Scientist: A tryptophan juts from a helix beside the strands of this site, offering a broad ring for a binder to lean against. The target is an archaeal tRNA-intron lyase, or perhaps one domain of it.

The target sequence is: MEKGTLIGNKVVLSSSALFNRSAFGVLNKQGGVELSSEEALYLLENKKIDVGINFDNLRRRFNRSNKNFDERYLVFRDLRMRGYVIKSGLKFGCDFRVYDKGSKPGKTHAKWLVFSTKENAKSSWKEMSGMARVANSTKKNVLVGIVDSENGVSYFEVSWRRL

The starting minibinder is: MKEILVVRIYPDDGERAEYIEKLIKKMNKSKSEKSFKDFENLSTDDGIGELFFMFLSAAIKFAKDKDIEIEIEFSKL

Predicted starting complex, target first:
């Protein structure tokens, strides 16, 4: 179990092992890894890291400082458990970039740009238009993870096909 | 070069998957002759089913408003 240091909403590891083995985080200049909030909470839940704070308290801390963190985490967890590789989607205006199983980020293109939402959200025409625009402008598939009241996740995908 | 908007649905259980599959097949058969208005009037009894139909209806309306061809597919994640 690797020890991590909580700094704001990120966790820093001194080893690059989790990055090299399972593509978690971003390498830093000190030879370690910087984990996102979702990555840190996932690795804590799976007993791969120790941050000096338990799961419930870390989740609550991230929820206070991150709008919509709970649904993002549940989508992140579901896709990671299915074997997908996940990176930040911030530069694309989405929650995550997701790579196919066994793919290497930087060597292949993302399989999906992912958005997370709750089943009772007022998602409609405006949200659909935004997803279509993102799919068209990036030439990538957009995947929406929809979190239900029992914390299950259902998926809806939007893409463009060229004839 | 023509582009088509593709919407894929990944159902979370077998009963919901069968229901959605039947609905998509019915919709694909009537696509050229039926108003998207008829589809927007469809409803379901469960919350996750309602959200699927809301997104699907929004996608169809988006395609119609932009004069874009749409295809709807069912798949497994």

How do they meet?

Colleague: Every structure and binding effect here is computed, with nothing measured. The binder's first strand pairs with the target's strand from Tyr155 to Leu163, while its third helix lies across Ile146, Phe156, Met128 and that tryptophan, Trp125. Residues we number above 77 are the target's, and the rest are the binder's. Each round is compared with the baseline, the best design so far.

Scientist: Is binding preserved with Met1 to Asp and Arg8 to Asn?

Colleague: No, it's predicted to be reduced. Met1, at the binder's tip, lies against target Arg162, which Asp only grazes. In the first strand, Asn8 keeps hydrogen bonds to Glu157 but, being neutral, gives up arginine's salt bridge. Either loss could matter.

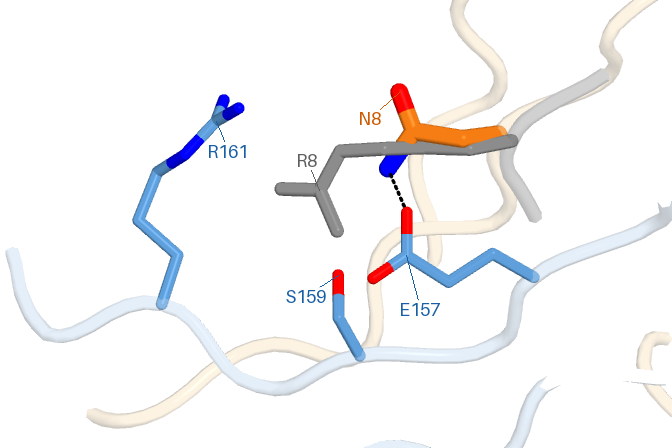
Arg8 to Asn near target Glu157, Ser159 and Arg161, with the old side chain gray, the new one orange and target residues blue. Only one of the repeated predictions is pictured each time, with dashes for its possible hydrogen bonds; the text counts only contacts that most of the models share.

Scientist: Tighter or looser after Leu5 to Lys and Tyr10 to Leu?

Colleague: Looser, by prediction, and the variant has no reliable placement. In the baseline's first strand, Leu5 touches target Val158 and Trp160, a greasy spot that probably suits a charge poorly. Tyr10 covers Leu143 and Tyr155 and hydrogen-bonds to Glu157, and leucine lacks both its ring and its hydroxyl.

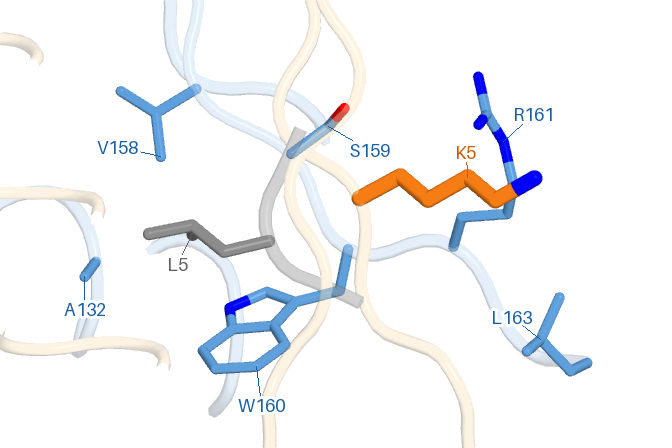
Leu5 to Lys, laid onto the earlier design's pose, near target Val158 and Trp160.

Scientist: If the baseline acquires Lys2 to Arg and Asp65 to Glu, which way does binding move?

Colleague: Probably nowhere; the prediction stays flat. Both substitutions conserve charge. Arg2, starting the first strand, keeps lysine's backbone bond and packing with target Leu163. In the third helix, Glu65 only brushes Trp125, suggesting that aspartate's closer contact contributes little.

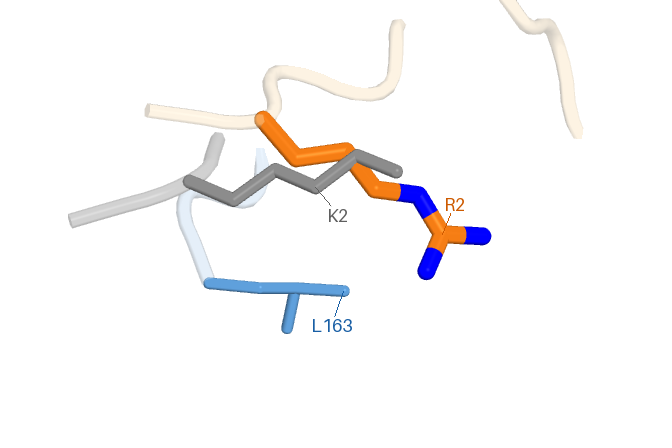
Lys2 to Arg beside target Leu163.

Scientist: Is the variant with Phe52 to Leu and Ala59 to Ser an improvement?

Colleague: No, it's predicted to be on par. Both sit in the third helix. Leu52 settles against target Ile146 and Phe156, where phenylalanine hardly reached the target, but the more polar Ser59 loses alanine's contact with Met128. A gain and a loss may cancel.

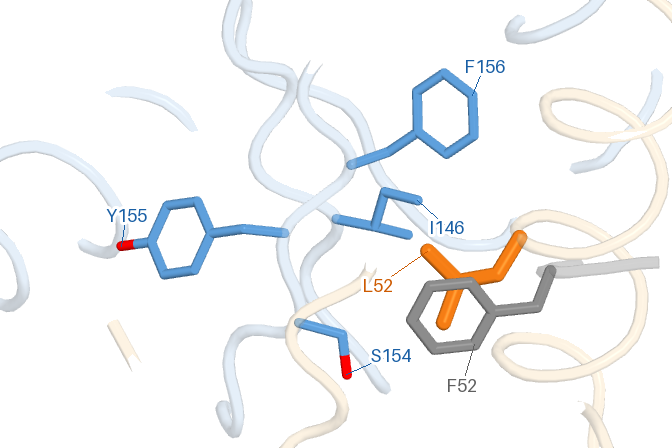
Phe52 to Leu near target Ile146, Ser154, Tyr155 and Phe156.

Scientist: Do Ile4 to Asp and Asp65 to Phe improve binding?

Colleague: No, they make predicted binding worse. Asp4, in the first strand, keeps the backbone bond to target Arg161 and still meets Leu163, though a carboxylate is a poor partner for leucine and generally disfavors strands. Phe65 makes no lasting contact, so the touch on Trp125 goes too.

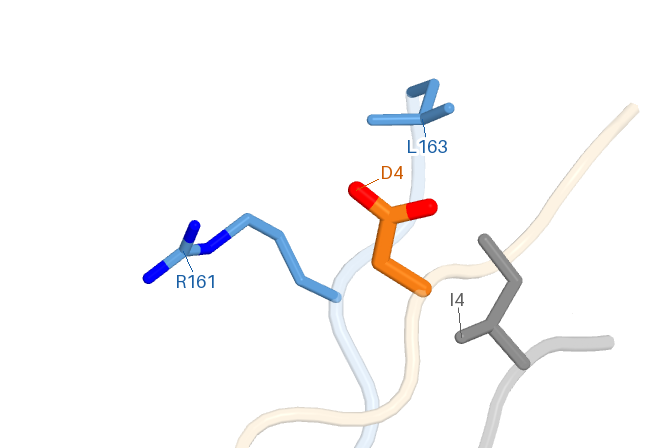
Ile4 to Asp beside target Arg161 and Leu163.

Scientist: What's the likely effect of Met1 to Lys and Glu71 to Phe?

Colleague: Likely a loss in predicted binding. Lys1 leaves target Arg162, perhaps repelled by its like charge. Glu71, in the binder's second strand, forms a salt bridge with Arg161, and Phe71 puts no steady contact in its place.

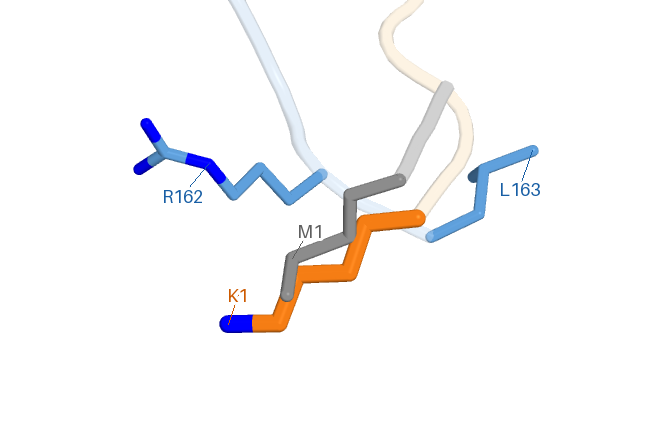
Met1 to Lys near target Arg162 and Leu163.

Scientist: Does binding survive Lys2 to Ser and Ile4 to Tyr?

Colleague: It's predicted to weaken, and the docking becomes uncertain. Both original residues lie against target Leu163 and make backbone bonds along the strand. Serine shortens one side chain and tyrosine enlarges the other, but without a dependable pose I can't say what they touch.

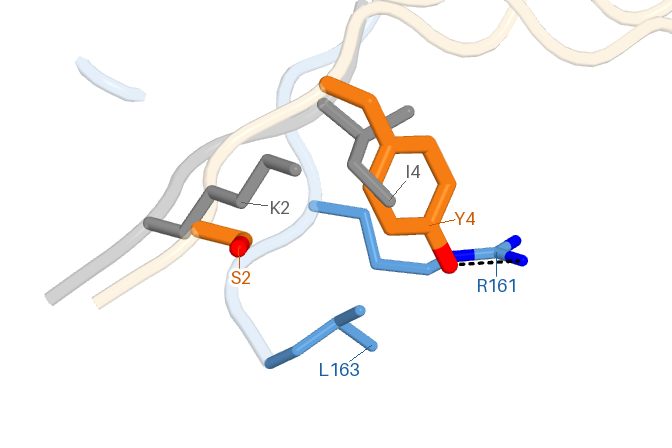
Ile4 to Tyr and Lys2 to Ser near target Arg161 and Leu163.

Scientist: Tighter or looser when Lys2 to Ser comes with Leu51 to Arg?

Colleague: Neither, really, in the prediction. Ser2 keeps the backbone bond to target Leu163 without the packing. In the third helix, Arg51 meets Glu119 and Ile146 as leucine does, presumably through its long hydrocarbon stem. Since Ser2 is tolerated here, Tyr4 looks the likelier problem in the previous round.

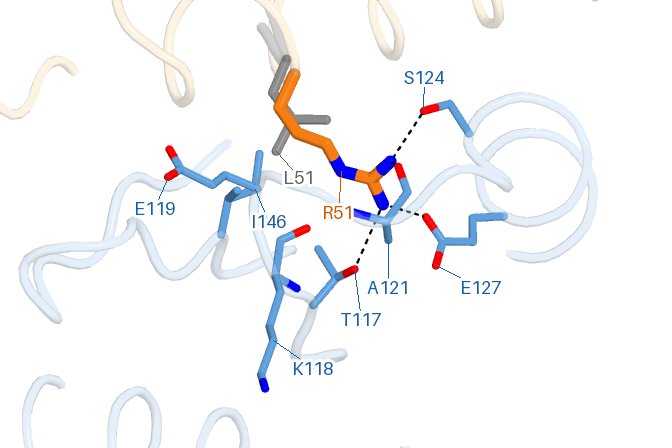
Leu51 to Arg near target Glu119 and Ile146.

Scientist: Suppose the baseline takes Ile4 to Trp and Leu5 to Phe. Where does binding go?

Colleague: Downward, the prediction says. Trp4 spreads across target Arg161, Arg162 and Leu163, and Phe5 keeps leucine's partners, Val158 and Trp160. Those contacts don't explain the decline, though bulky rings might strain the strand pairing.

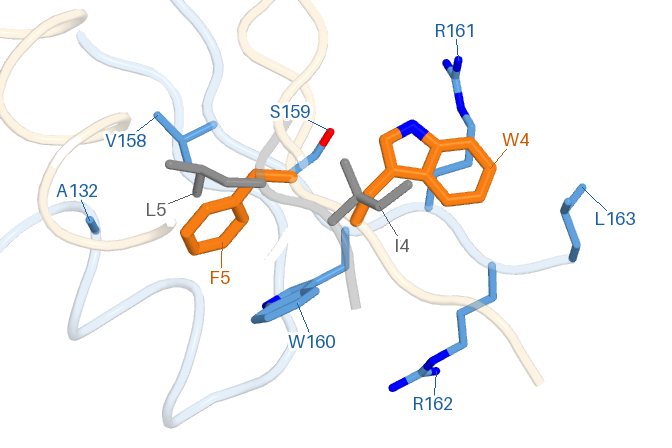
Ile4 to Trp and Leu5 to Phe near target Val158, Trp160, Arg161 and Leu163.

Scientist: Are Ile4 to Pro and Leu56 to Asp an improvement on the baseline?

Colleague: No, a large predicted step backward, with no trustworthy pose. Proline has no amide hydrogen, so it probably disrupts the backbone pairing of Ile4 with target Arg161. Leu56, in the third helix, has no steady target contact, but a charge there might unsettle the binder's own fold.

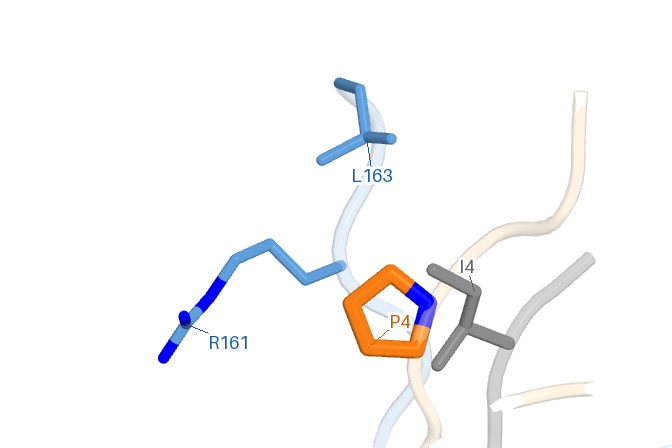
Ile4 to Pro near target Arg161 and Leu163.

Scientist: Do Ile4 to Val and Phe55 to Leu help?

Colleague: No, they're predicted to be roughly neutral. Valine, branched and strand-friendly like isoleucine, keeps the contacts with target Arg161 and Leu163. In the third helix, Leu55 retains Phe156 and trades Met131 and Ile146 for Met128, apparently still filling enough of this hydrophobic patch.

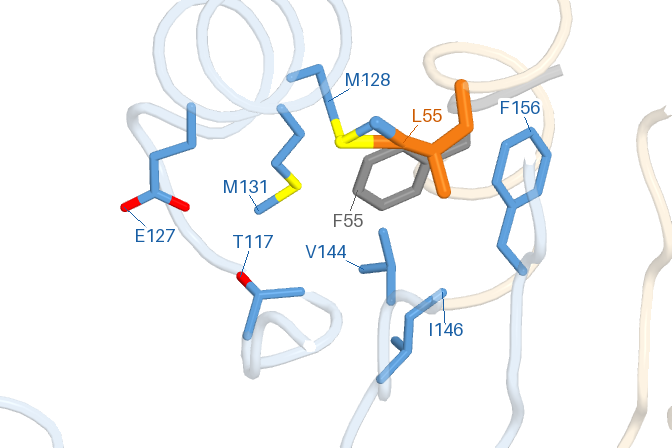
Phe55 to Leu near target Met128, Met131, Ile146 and Phe156.

Scientist: What should we expect from Ile9 to Ala and Ile48 to Thr?

Colleague: A large gain in predicted binding, and this becomes the baseline. Ile48, early in the third helix, only skims the target. Thr48 hydrogen-bonds to Glu119, with a backbone bond as well, and rests against Ile146; its hydroxyl and methyl seem suited to this half-polar spot. In the first strand, Ala9 gives up isoleucine's contact with Phe156, while Val7 gains Val158 and Asp12 gains Val153. The smaller residue may let the strand settle, so I can't credit either substitution alone.

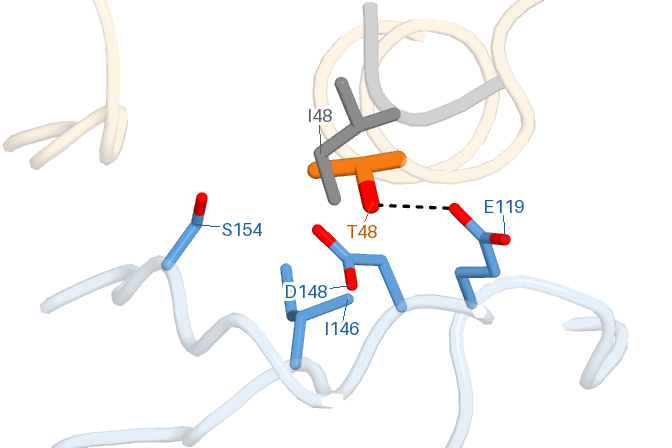
Ile48 to Thr near target Glu119, Ile146, Asp148 and Ser154.

Scientist: Is that baseline's binding preserved with Lys2 to Leu and Val6 to Pro?

Colleague: No, it's predicted to fall sharply, and no convincing pose emerges. Lys2 pairs with target Leu163, and Val6 makes a backbone bond to Ser159 in the middle of the paired strand. Proline probably interrupts that pairing, though Leu2 may contribute.

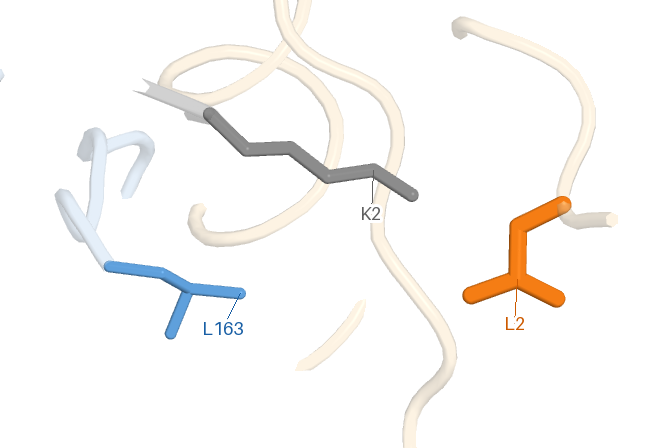
Lys2 to Leu, laid onto the earlier design's pose, beside target Leu163.

Scientist: Tighter or looser with Ile4 to Val and Phe62 to Ile?

Colleague: Much looser, as modelled. Val4 again keeps its contacts, and the earlier baseline tolerated it, so suspicion falls on position 62 in the third helix. Phenylalanine lies against target Ser129 and Ala132, whereas isoleucine shifts to Ala132, Arg133 and Asn136. Val7 also loses Phe156 and Val158, hinting that the ring helps seat the whole binder.

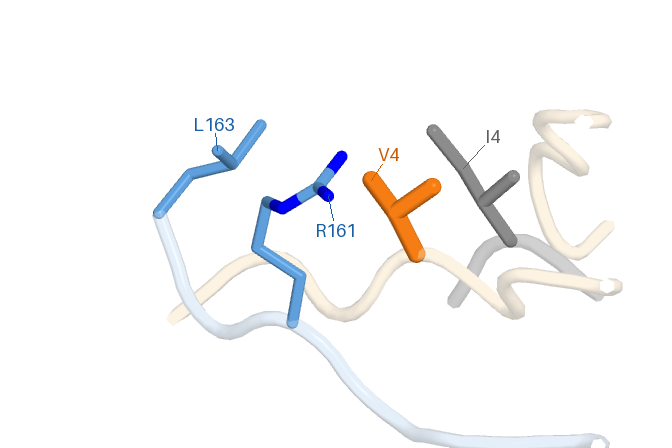
Ile4 to Val beside target Arg161 and Leu163.

Scientist: If we give the baseline Phe55 to Val and Asp65 to Phe, which way does binding move?

Colleague: Steeply downward, by prediction. Val55 keeps target Ile146 and Phe156 but no longer reaches Ser123 or Val144. Given that leucine was tolerated, valine may be too short or too unfavorable in a helix. Phe65 gains a contact with Trp125, yet both variants carrying it fare worse, so it remains a suspect.

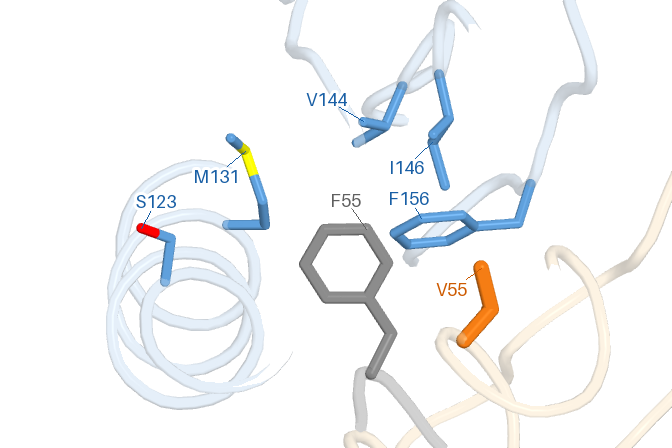
Phe55 to Val near target Ser123, Val144, Ile146 and Phe156.

Scientist: Does the variant with Tyr10 to Arg and Lys61 to Trp beat the baseline?

Colleague: No, it's predicted to be a long way behind. Arg10 keeps the backbone bond and packing with target Tyr155 but loses Leu143 and the hydrogen bond to Glu157. In the third helix, Trp61 meets Trp125 just as lysine does. The visible damage is mainly at position 10, though neither substitution is isolated.

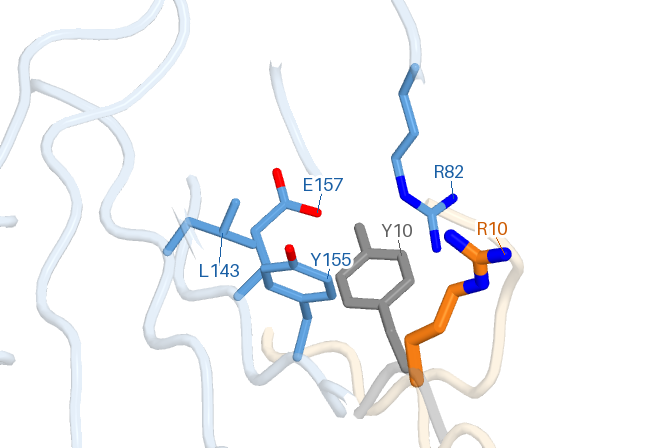
Tyr10 to Arg near target Arg82, Leu143, Tyr155 and Glu157.

Scientist: Do Asp45 to Lys and Gly47 to Leu improve binding?

Colleague: Yes, in the prediction, and both carry forward into a new baseline. Gly47, at the start of the third helix, scarcely reaches target Glu119, while leucine rests against it and may also steady the helix. Position 45, in the preceding loop, has no stable contact either way, but swapping an acid for a base could ease repulsion from Glu119 at a distance. Their shares are unknown.

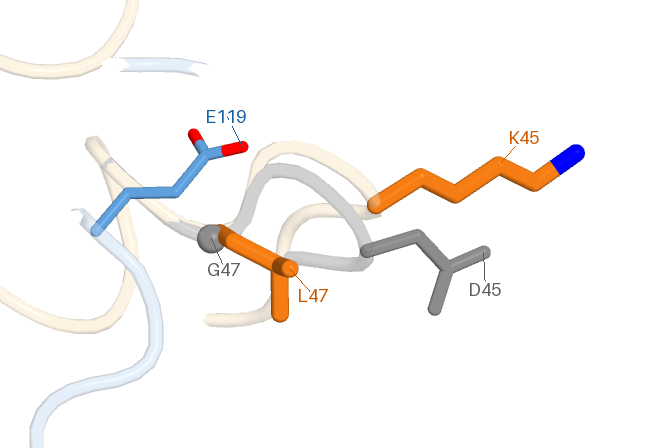
Gly47 to Leu and Asp45 to Lys near target Glu119.

Scientist: What's the likely effect of Met1 to His and Lys2 to Tyr?

Colleague: Likely a large loss in computed binding. The local contacts don't explain it: His1 stays against target Arg162 and adds a hydrogen bond, and Tyr2 keeps the interactions with Leu163. Farther away, Leu47 loses Glu119 and Asp12 loses Val153, which may reflect a shift in how the binder sits.

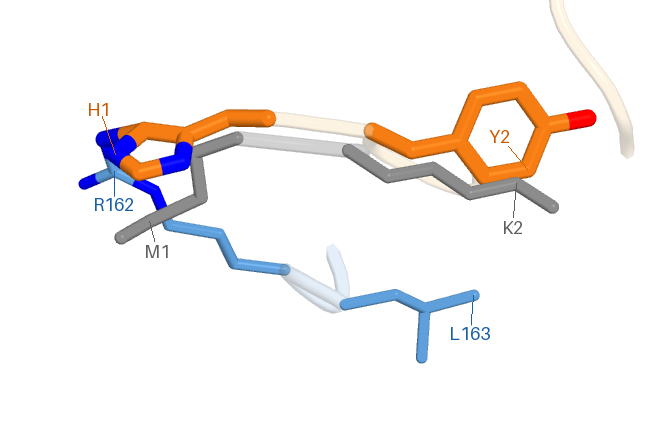
Lys2 to Tyr and Met1 to His beside target Arg162 and Leu163.

Scientist: Is binding preserved with Lys2 to Tyr and Leu5 to Ile?

Colleague: No, it's predicted to drop greatly, and the placement is unreliable. In the baseline, Lys2 meets target Leu163 and Leu5 meets Trp160. Tyr2 features in both this decline and the previous one, but isoleucine's branch near the backbone could also fit poorly.

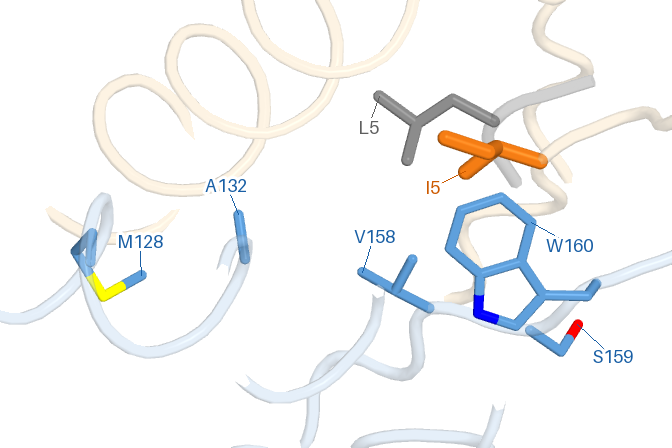
Leu5 to Ile near target Val158, Ser159 and Trp160.

Scientist: Which design comes out best overall?

Colleague: The one combining Ile9 to Ala, Asp45 to Lys, Gly47 to Leu and Ile48 to Thr. It's predicted to bind far better than the start, with a confidently modelled interface.

Its sequence is: MKEILVVRAYPDDGERAEYIEKLIKKMNKSKSEKSFKDFENLSTKDLTGELFFMFLSAAIKFAKDKDIEIEIEFSKL

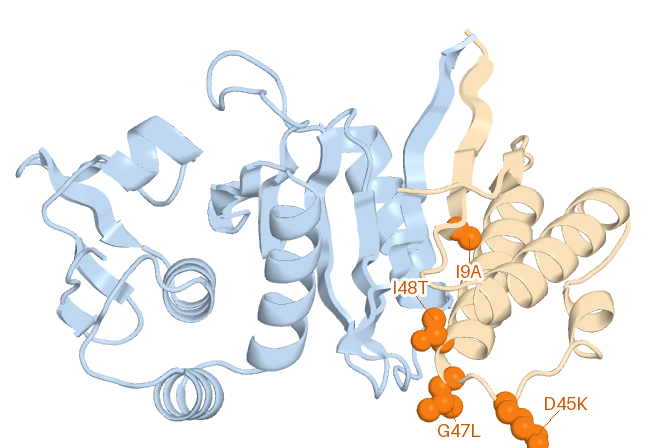
The whole final complex, with the target pale blue, the binder pale orange and side chains that differ from the start as orange spheres.

Scientist: So what does this target want from a binder?

Colleague: The predictions favor an unbroken strand whose positions 2, 4, 6, 8 and 10 bond to the backbone of target Leu163, Arg161, Ser159, Glu157 and Tyr155. Along it, they favor Met1, a polar residue at 2, isoleucine or valine at 4, Leu5 against Trp160, and Tyr10 over Leu143. Arg8 and Glu71 supply opposite charges to Glu157 and Arg161.

In the third helix, they favor phenylalanine or leucine at 55 against Phe156 and a phenylalanine at 62 beside Ala132. The predicted gains come from Thr48 together with Ala9, and from Leu47 together with Lys45, each pair adding contact with target Glu119. Positions 51, 52 and 59 look more forgiving.

Since the substitutions come in pairs, the cautions are inferences: avoid proline in the paired strand, an acid at 4, aromatic rings at 2, 4 or 65, and shorter branched residues at 55 or 62.